Mutational analysis of a nanobody designed against a bacterial four-helix bundle protein

Target, a bacterial four-helix bundle protein: MMSHNFRKLHIWNDSLELVTDCYRMTESLPSDEKFGLVSQIRRAAVSVSSNIAEGANRSSDKDFVRFLYMSKGSISELITQMEITVRLGMIKANEIEPLNDMLDKLDKSIYKLIQKLKND

Starting nanobody (VHH): EVQLVESGGGLVQAGGSLRLSCAASGFTVSINSMYWYRQAPGKEREWVAAIFIGGSTTYADSVKGRFTISRDNSKNTVYLQMNSLKPEDTAVYYCNVRLQVPGKPSESYWGQGTQVTVSS

Structure prediction before any mutation:
């Protein structure tokens, strides 16, 4: 596929780091959440990366932008799920802060790419 | 056995600099996300900086632009370069990693901490 080799995208590489950290964080959640928050957090994390890669393989920048918005949606889902873990007392707020900052940085990086693709 | 040993703390005047070190043993720094936290007297431990597996870094808002987390994989050591120090940075600084030991849930490991005192 031509102009969007997703393996060279910083946002794709950053999103894989996010997946790894989400998997490690969810290992500390209660076992009762295996099919609840653990499953949902891991699915949302993988969706961030998957949507970036799929969008990059699309034939148009308009389609790429659509998939990048799907990635941003999955980031918002993760932010919410992290807040839920804190409010339910499963993880302390100071333990989730590094992940929330990583999510914020990634979200901003995706937005910058969207703006570039819209203006080109 | 997993160990984290912080060093490099001390007394410094406002505006000064310090470099903290975290010597790790029992695990490999280069394949784990590593964190710095701090705790001021009477306050909860707060996150300061993170370096993720792929090398991306994130920082708490209160230290952005002043602190830099880094690692030296050949020495299995993580650093925190602290510049433009303020009295509000006075705290015990802790190095942290979350690891899964085979057969056990993921756990956080902490060093004993190193005191940083910033005088006005």
């Amino acid at each position: 596929m031509m102009s969007h080799n997703f393996r060279k995208l910083h946002i794709w590489n950053d999103s894989l780091e996010l997946v790894t950290d989400c998997y490690r964080m969810t290992e500390s959640l209660p076992s009762d959440e295996k099919f609840g928050l653990v499953s949902q957090i891991r699915r949302a994390a993988v969706s961030v990366s998957s949507n970036i890669a799929e969008g990059a393989n699309r034939s148009s920048d308009k389609d790429f932008v659509r998939f990048l918005y799907m990635s941003k949606g999955s980031i918002s889902e993760l932010i919410t799920q992290m807040e839920i873990t804190v409010r339910l007392g499963m993880i302390k707020a100071n333990e989730i802060e590094p992940l929330n900052d990583m999510l914020d940085k990634l979200d901003k990086s995706i937005y910058k790419l969207i703006q570039k693709l819209k203006n080109d | 056995e997993v160990q984290l040993v912080e060093s490099g703390g001390g007394l410094v005047q406002a505006g000064g600099s310090l470099r903290l070190s975290c010597a790790a043993s029992g695990f490999t720094v280069s394949i784990n996300s590593m964190y710095w936290y701090r705790q001021a007297p009477g306050k909860e431990r707060e996150w300061v900086a993170a370096i993720f597996i792929g090398g991306s870094t994130t920082y708490a808002d209160s230290v952005k632009g002043r602190f830099t987390i880094s690692r030296d994989n050949s020495k299995n050591t993580v650093y925190l370069q602290m510049n433009s120090l303020k009295p509000e940075d006075t705290a015990v600084y802790y190095c942290n990693v979350r690891l899964q030991v085979p057969g056990k849930p993921s756990e956080s490991y902490w060093g004993q901490g190193t005191q940083v005192t910033v005088s006005s």

The site lay mainly on two helical stretches of the target, Asp14 to Ser28 and Asn94 to Lys105. It was rich in acidic residues, with positive charges at Arg24 and Lys105 and a nonpolar patch at Pro98 and Met102. The starting nanobody met it with all three CDR loops and part of its framework. Residues are numbered sequentially along each chain, not by an antibody scheme.

All structures and binding outcomes here were predicted by computer, not measured. Each round tested one mutation against the working design, the best sequence found up to that point.

Round 1 tested F52G in CDR2, where the binder's Phe52 rested against target Asp21, Pro98 and Met102. The mutation was predicted to destabilize the complex strongly, and no reliable binding mode emerged. The ring had spanned both helical stretches, so removing it probably left the nonpolar patch uncovered.

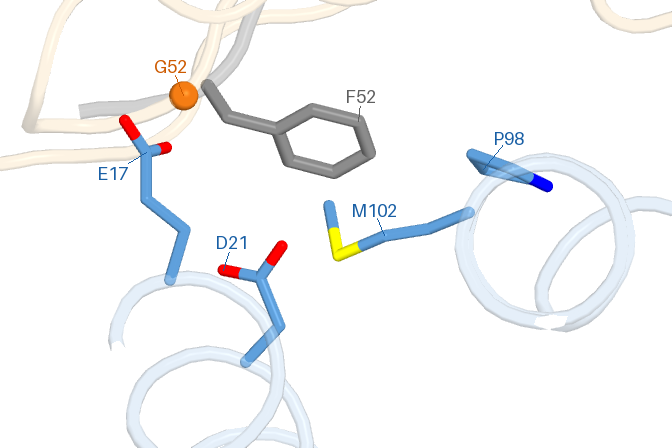
F52G beside target Asp21, Pro98 and Met102, with the old side chain in gray, the new one in orange and target residues in blue. These views use one predicted model apiece and draw its polar contacts as dashes; the discussion ignores those that don't recur across predictions.

Round 2 made S106D in CDR3, replacing a serine that lay against target Glu27. This was computed to be highly unfavorable, and the nanobody could not be placed with confidence. Repulsion between the new carboxylate and Glu27 was a likely cause.

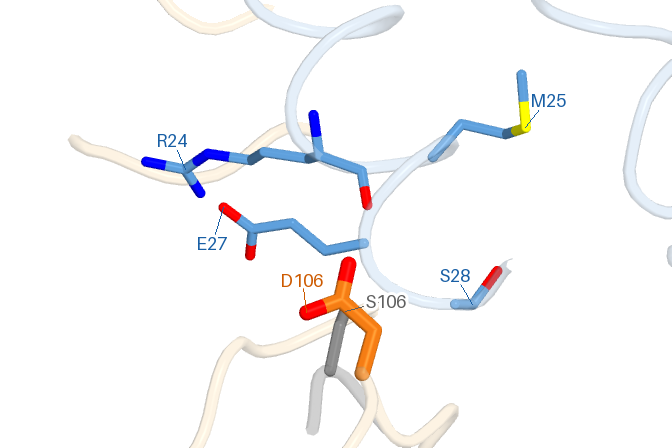
S106D with target Arg24, Glu27 and Ser28.

In round 3, R98L replaced the CDR3 arginine that formed a salt bridge with target Glu95. It was predicted to destabilize the complex. The variant's contacts were uncertain, but leucine can offer neither charge nor side-chain hydrogen bonds to a glutamate, which may explain the loss.

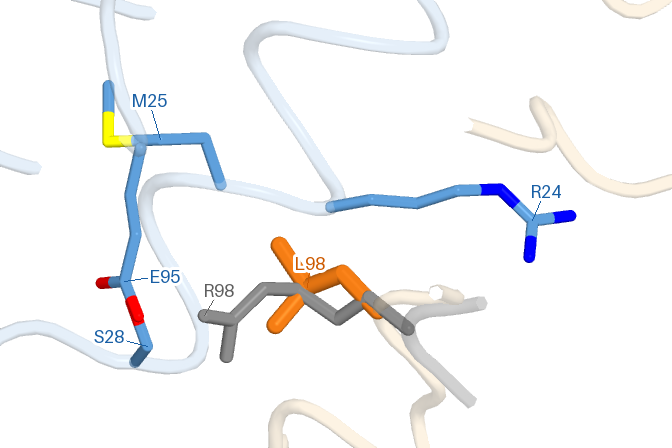
R98L with target Arg24, Ser28 and Glu95.

Round 4 introduced G55W at a CDR2 glycine that only grazed target Glu17. The change was computed to be unfavorable and gave no dependable pose. Glycine permits backbone shapes that other residues resist, so tryptophan may have distorted the turn from which the binder's Gly54 and Ser56 hydrogen-bonded to Glu17.

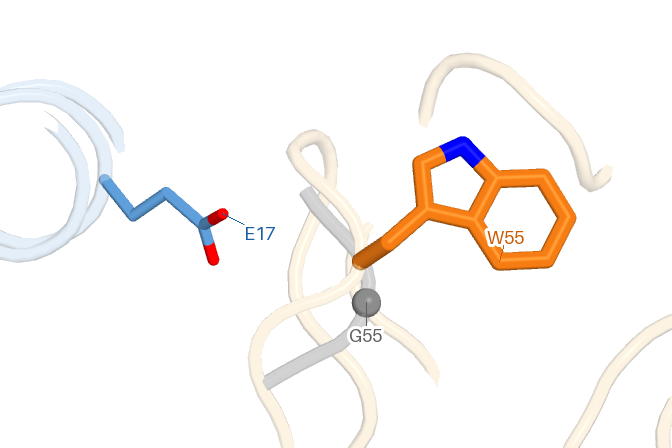
G55W with target Glu17.

Round 5 examined T58V, also in CDR2, where the threonine sat against target Asp101. A large destabilization was predicted, with the binding geometry left unresolved. Valine has nearly the shape of threonine but carries a methyl in place of the hydroxyl, which suggested that a small polar group mattered beside the aspartate.

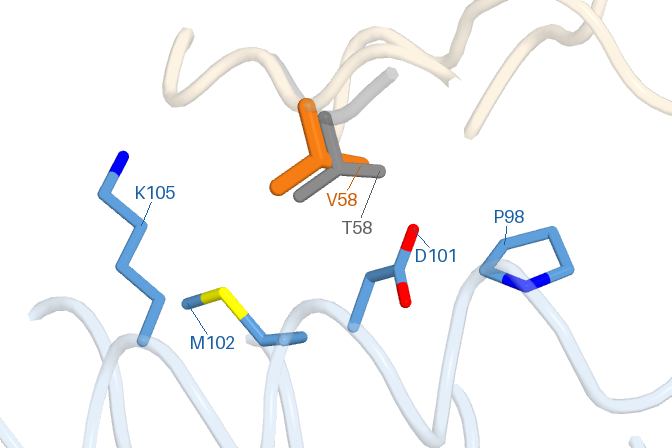
T58V with target Pro98, Asp101, Met102 and Lys105.

Round 6 returned to the binder's Ser106, next to target Glu27, with S106I. It was computed to be strongly unfavorable, and no trustworthy contacts could be assigned. A branched, wholly nonpolar side chain was probably a poor match for this polar stretch of helix.

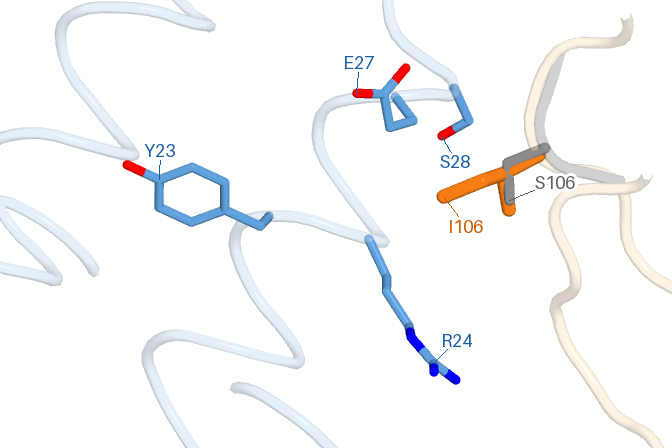
S106I with target Tyr23, Arg24, Glu27 and Ser28.

In round 7, R98Y put tyrosine in place of the arginine paired with target Glu95. The mutation was predicted to destabilize the complex severely and yielded no settled pose. Taken with the leucine result, this suggested that neither bulk nor a hydroxyl could stand in for arginine's long, positively charged side chain.

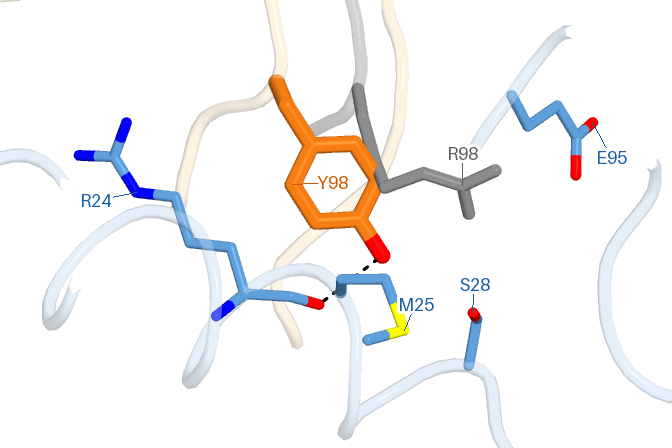
R98Y with target Met25, Ser28 and Glu95.

Round 8 tested N32K in CDR1, where the asparagine hydrogen-bonded to target Arg24. It was computed to be very unfavorable, and the nanobody's position became uncertain. Lysine presumably gave up that bond and brought a positive charge up to the arginine. The starting sequence remained the working design.

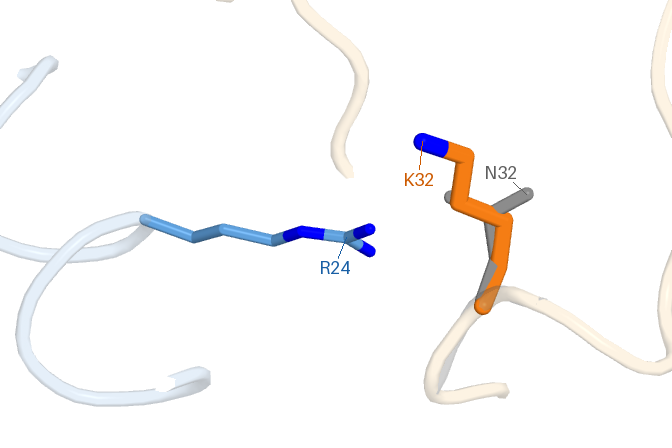
N32K laid onto the working design's pose, with target Arg24.

Round 9 made P105R at a CDR3 proline that had no consistent contact with the target. The mutation was predicted to stabilize the complex and was carried forward. Arg105 only brushed target Glu27, while the binder's Gln100 came to rest against that glutamate and its Lys64 lost a salt bridge to target Asp101. So light a contact hardly explained the gain, which may have come from added positive charge near an acidic surface or from freeing the loop of proline's constraint.

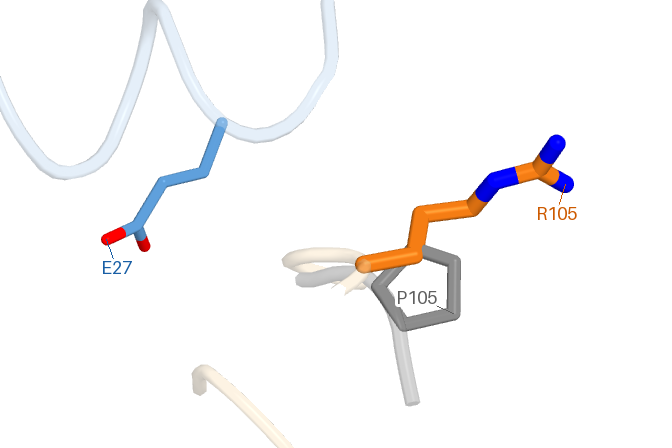
P105R with target Glu27.

Round 10 introduced Q100K at the CDR3 glutamine now lying against target Glu27. It was computed to be favorable and joined P105R in the working design. Lys100 kept the same packing without forming a salt bridge, and the bridge between binder Lys64 and target Asp101 returned. General electrostatic attraction was a plausible reason for the improvement.

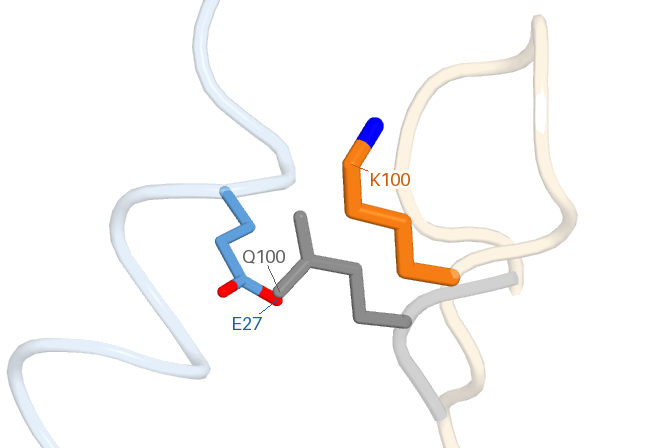
Q100K with target Glu27.

In round 11, E107Q altered a CDR3 glutamate that made no lasting contact with the target. The mutation was computed to be essentially neutral and was not kept. Gln107 likewise stayed clear of the target, suggesting that removing a negative charge counted for little away from the interface.

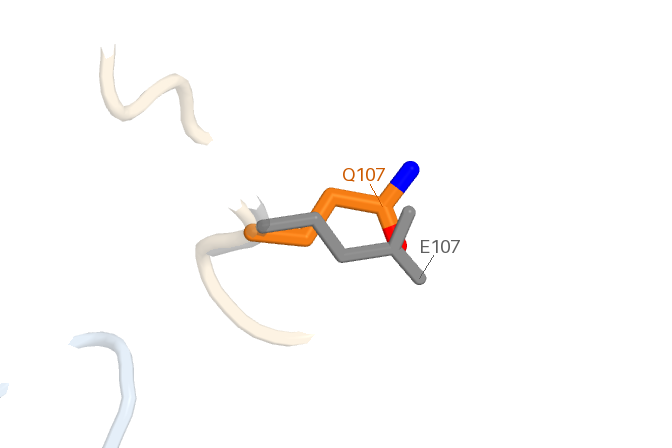
E107Q, with no target residue close enough to be drawn.

Round 12 tested N32D at the CDR1 asparagine that hydrogen-bonded to target Arg24. It was predicted to destabilize the complex, so asparagine was retained. Asp32 did form a salt bridge with Arg24, and the contacts alone therefore did not explain the result. The cost of stripping water from a carboxylate, or of bringing it toward a largely acidic surface, may have outweighed the new pairing.

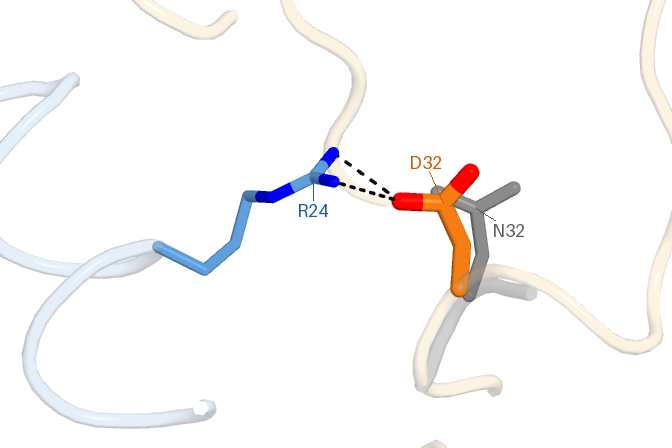
N32D with target Arg24.

Round 13 made S106R. In the working design, Ser106 by then lay against target Glu27 and Ser28 and hydrogen-bonded to Glu27, both backbone to backbone and through its side chain. The mutation was predicted to stabilize the complex greatly and was adopted. Arg106 kept the backbone pairing, formed a salt bridge with Glu27 and lay along target Arg24, Glu27 and Ser28. Its side chain hydrogen-bonded to the backbone of Arg24, and its own backbone bonded to Ser28. Arginine's reach and charge apparently more than repaid the closeness of the positive Arg24.

Shifts elsewhere may also have contributed. The binder's Arg98 lost a hydrogen bond to target Ser28 but settled against Glu95 and bonded to its backbone. Target Asp101 lost a hydrogen bond from binder Thr58 and was no longer close to the like-charged binder Asp61.

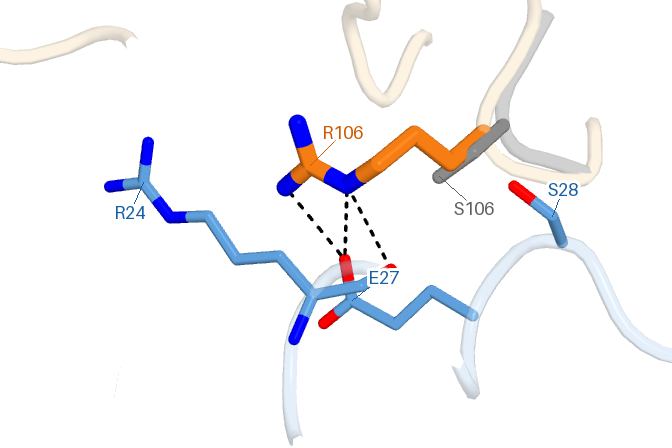
S106R with target Arg24, Glu27 and Ser28.

Round 14 tested R106Y, replacing the arginine that engaged target Arg24, Glu27 and Ser28. The change was computed to be unfavorable and was discarded. Tyr106 still touched Arg24 and Glu27, but the salt bridge and hydrogen bonds were gone. The binder's Arg105 also left target Ser28, its Thr58 met Met102, and its Asp61 again approached Asp101. Aromatic packing seemed unable to replace the polar network.

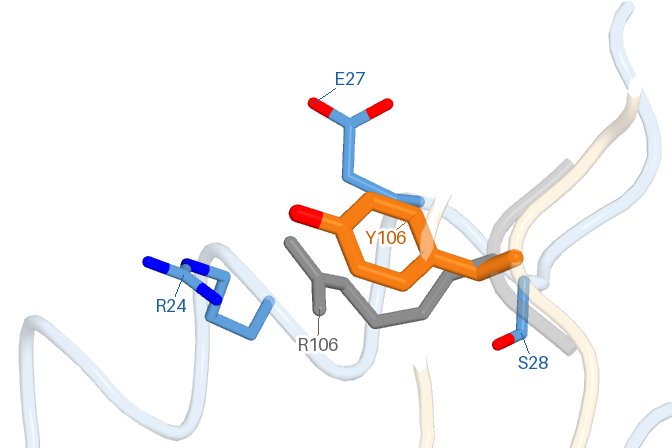
R106Y with target Arg24, Glu27 and Ser28.

In round 15, T58E changed the CDR2 threonine resting on target Asp101. It was predicted to destabilize the complex sharply, gave no credible pose and was set aside. The longer, acidic side chain was probably repelled by Asp101. Together with the valine result, this pointed to a need for a small, polar, uncharged residue.

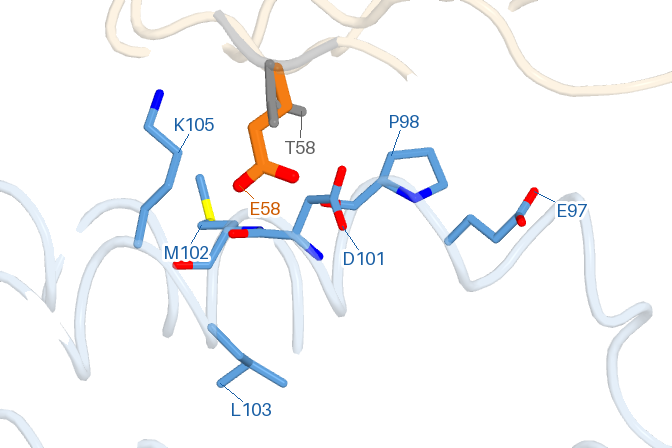
T58E laid onto the working design's pose, with target Glu97, Asp101, Met102 and Lys105.

Round 16 introduced R106Q at the arginine that bridged to target Glu27 and bonded to Arg24 and Ser28. It was computed to be unfavorable, and arginine stayed. Gln106 preserved hydrogen bonds to the backbones of Arg24 and Glu27 and also bonded to Ser28, while the binder's Lys100 regained contact with Glu27. Because much of the network survived without the salt bridge, the result suggested that the positive charge itself mattered.

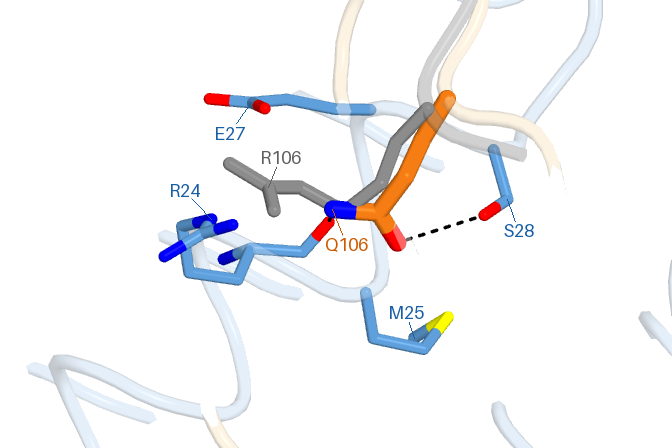
R106Q with target Arg24, Glu27 and Ser28.

The best design overall was Q100K/P105R/S106R, which was predicted to form a far more stable complex than the starting nanobody.

Final sequence: EVQLVESGGGLVQAGGSLRLSCAASGFTVSINSMYWYRQAPGKEREWVAAIFIGGSTTYADSVKGRFTISRDNSKNTVYLQMNSLKPEDTAVYYCNVRLKVPGKRRESYWGQGTQVTVSS

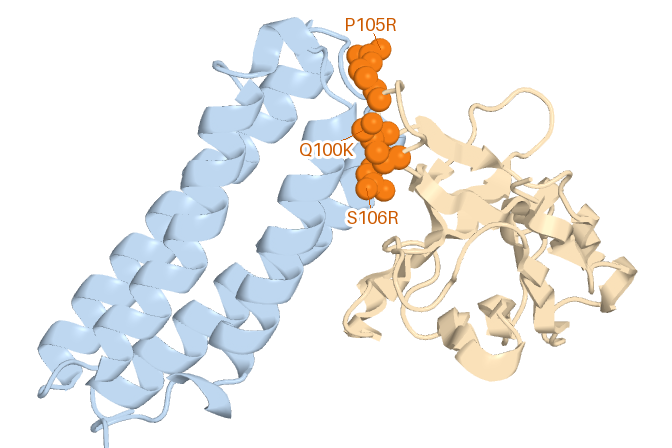
The whole final complex, with the target in pale blue, the binder in pale orange and the Q100K/P105R/S106R side chains as orange spheres.

For this target, the predictions favored positive CDR3 side chains near target Glu27 and Ser28. Arginine at binder position 106 gave the largest gain, combining a salt bridge with backbone hydrogen bonds, and Arg105 and Lys100 each gave a smaller one. The predictions also favored keeping the binder's long, basic Arg98 at target Glu95, aromatic Phe52 over Pro98 and Met102, small, polar Thr58 beside Asp101, and neutral Asn32 at Arg24. Glycine suited position 55 in the turn facing target Glu17. Other modelled contacts were never varied: binder Ser33 with target Asp21, Tyr35 and Trp47 around Pro98, and Tyr37 and the Arg45 backbone with Asn94.

The predictions disfavored acidic side chains at binder positions 32, 58 and 106, even where a salt bridge formed. They also weighed against nonpolar or aromatic replacements for polar contacts, loss of the ring at 52 and added bulk at 55. A more positive binder was not enough in itself, since lysine facing target Arg24 was computed to be very unfavorable and neutralizing the binder's Glu107 made no appreciable difference.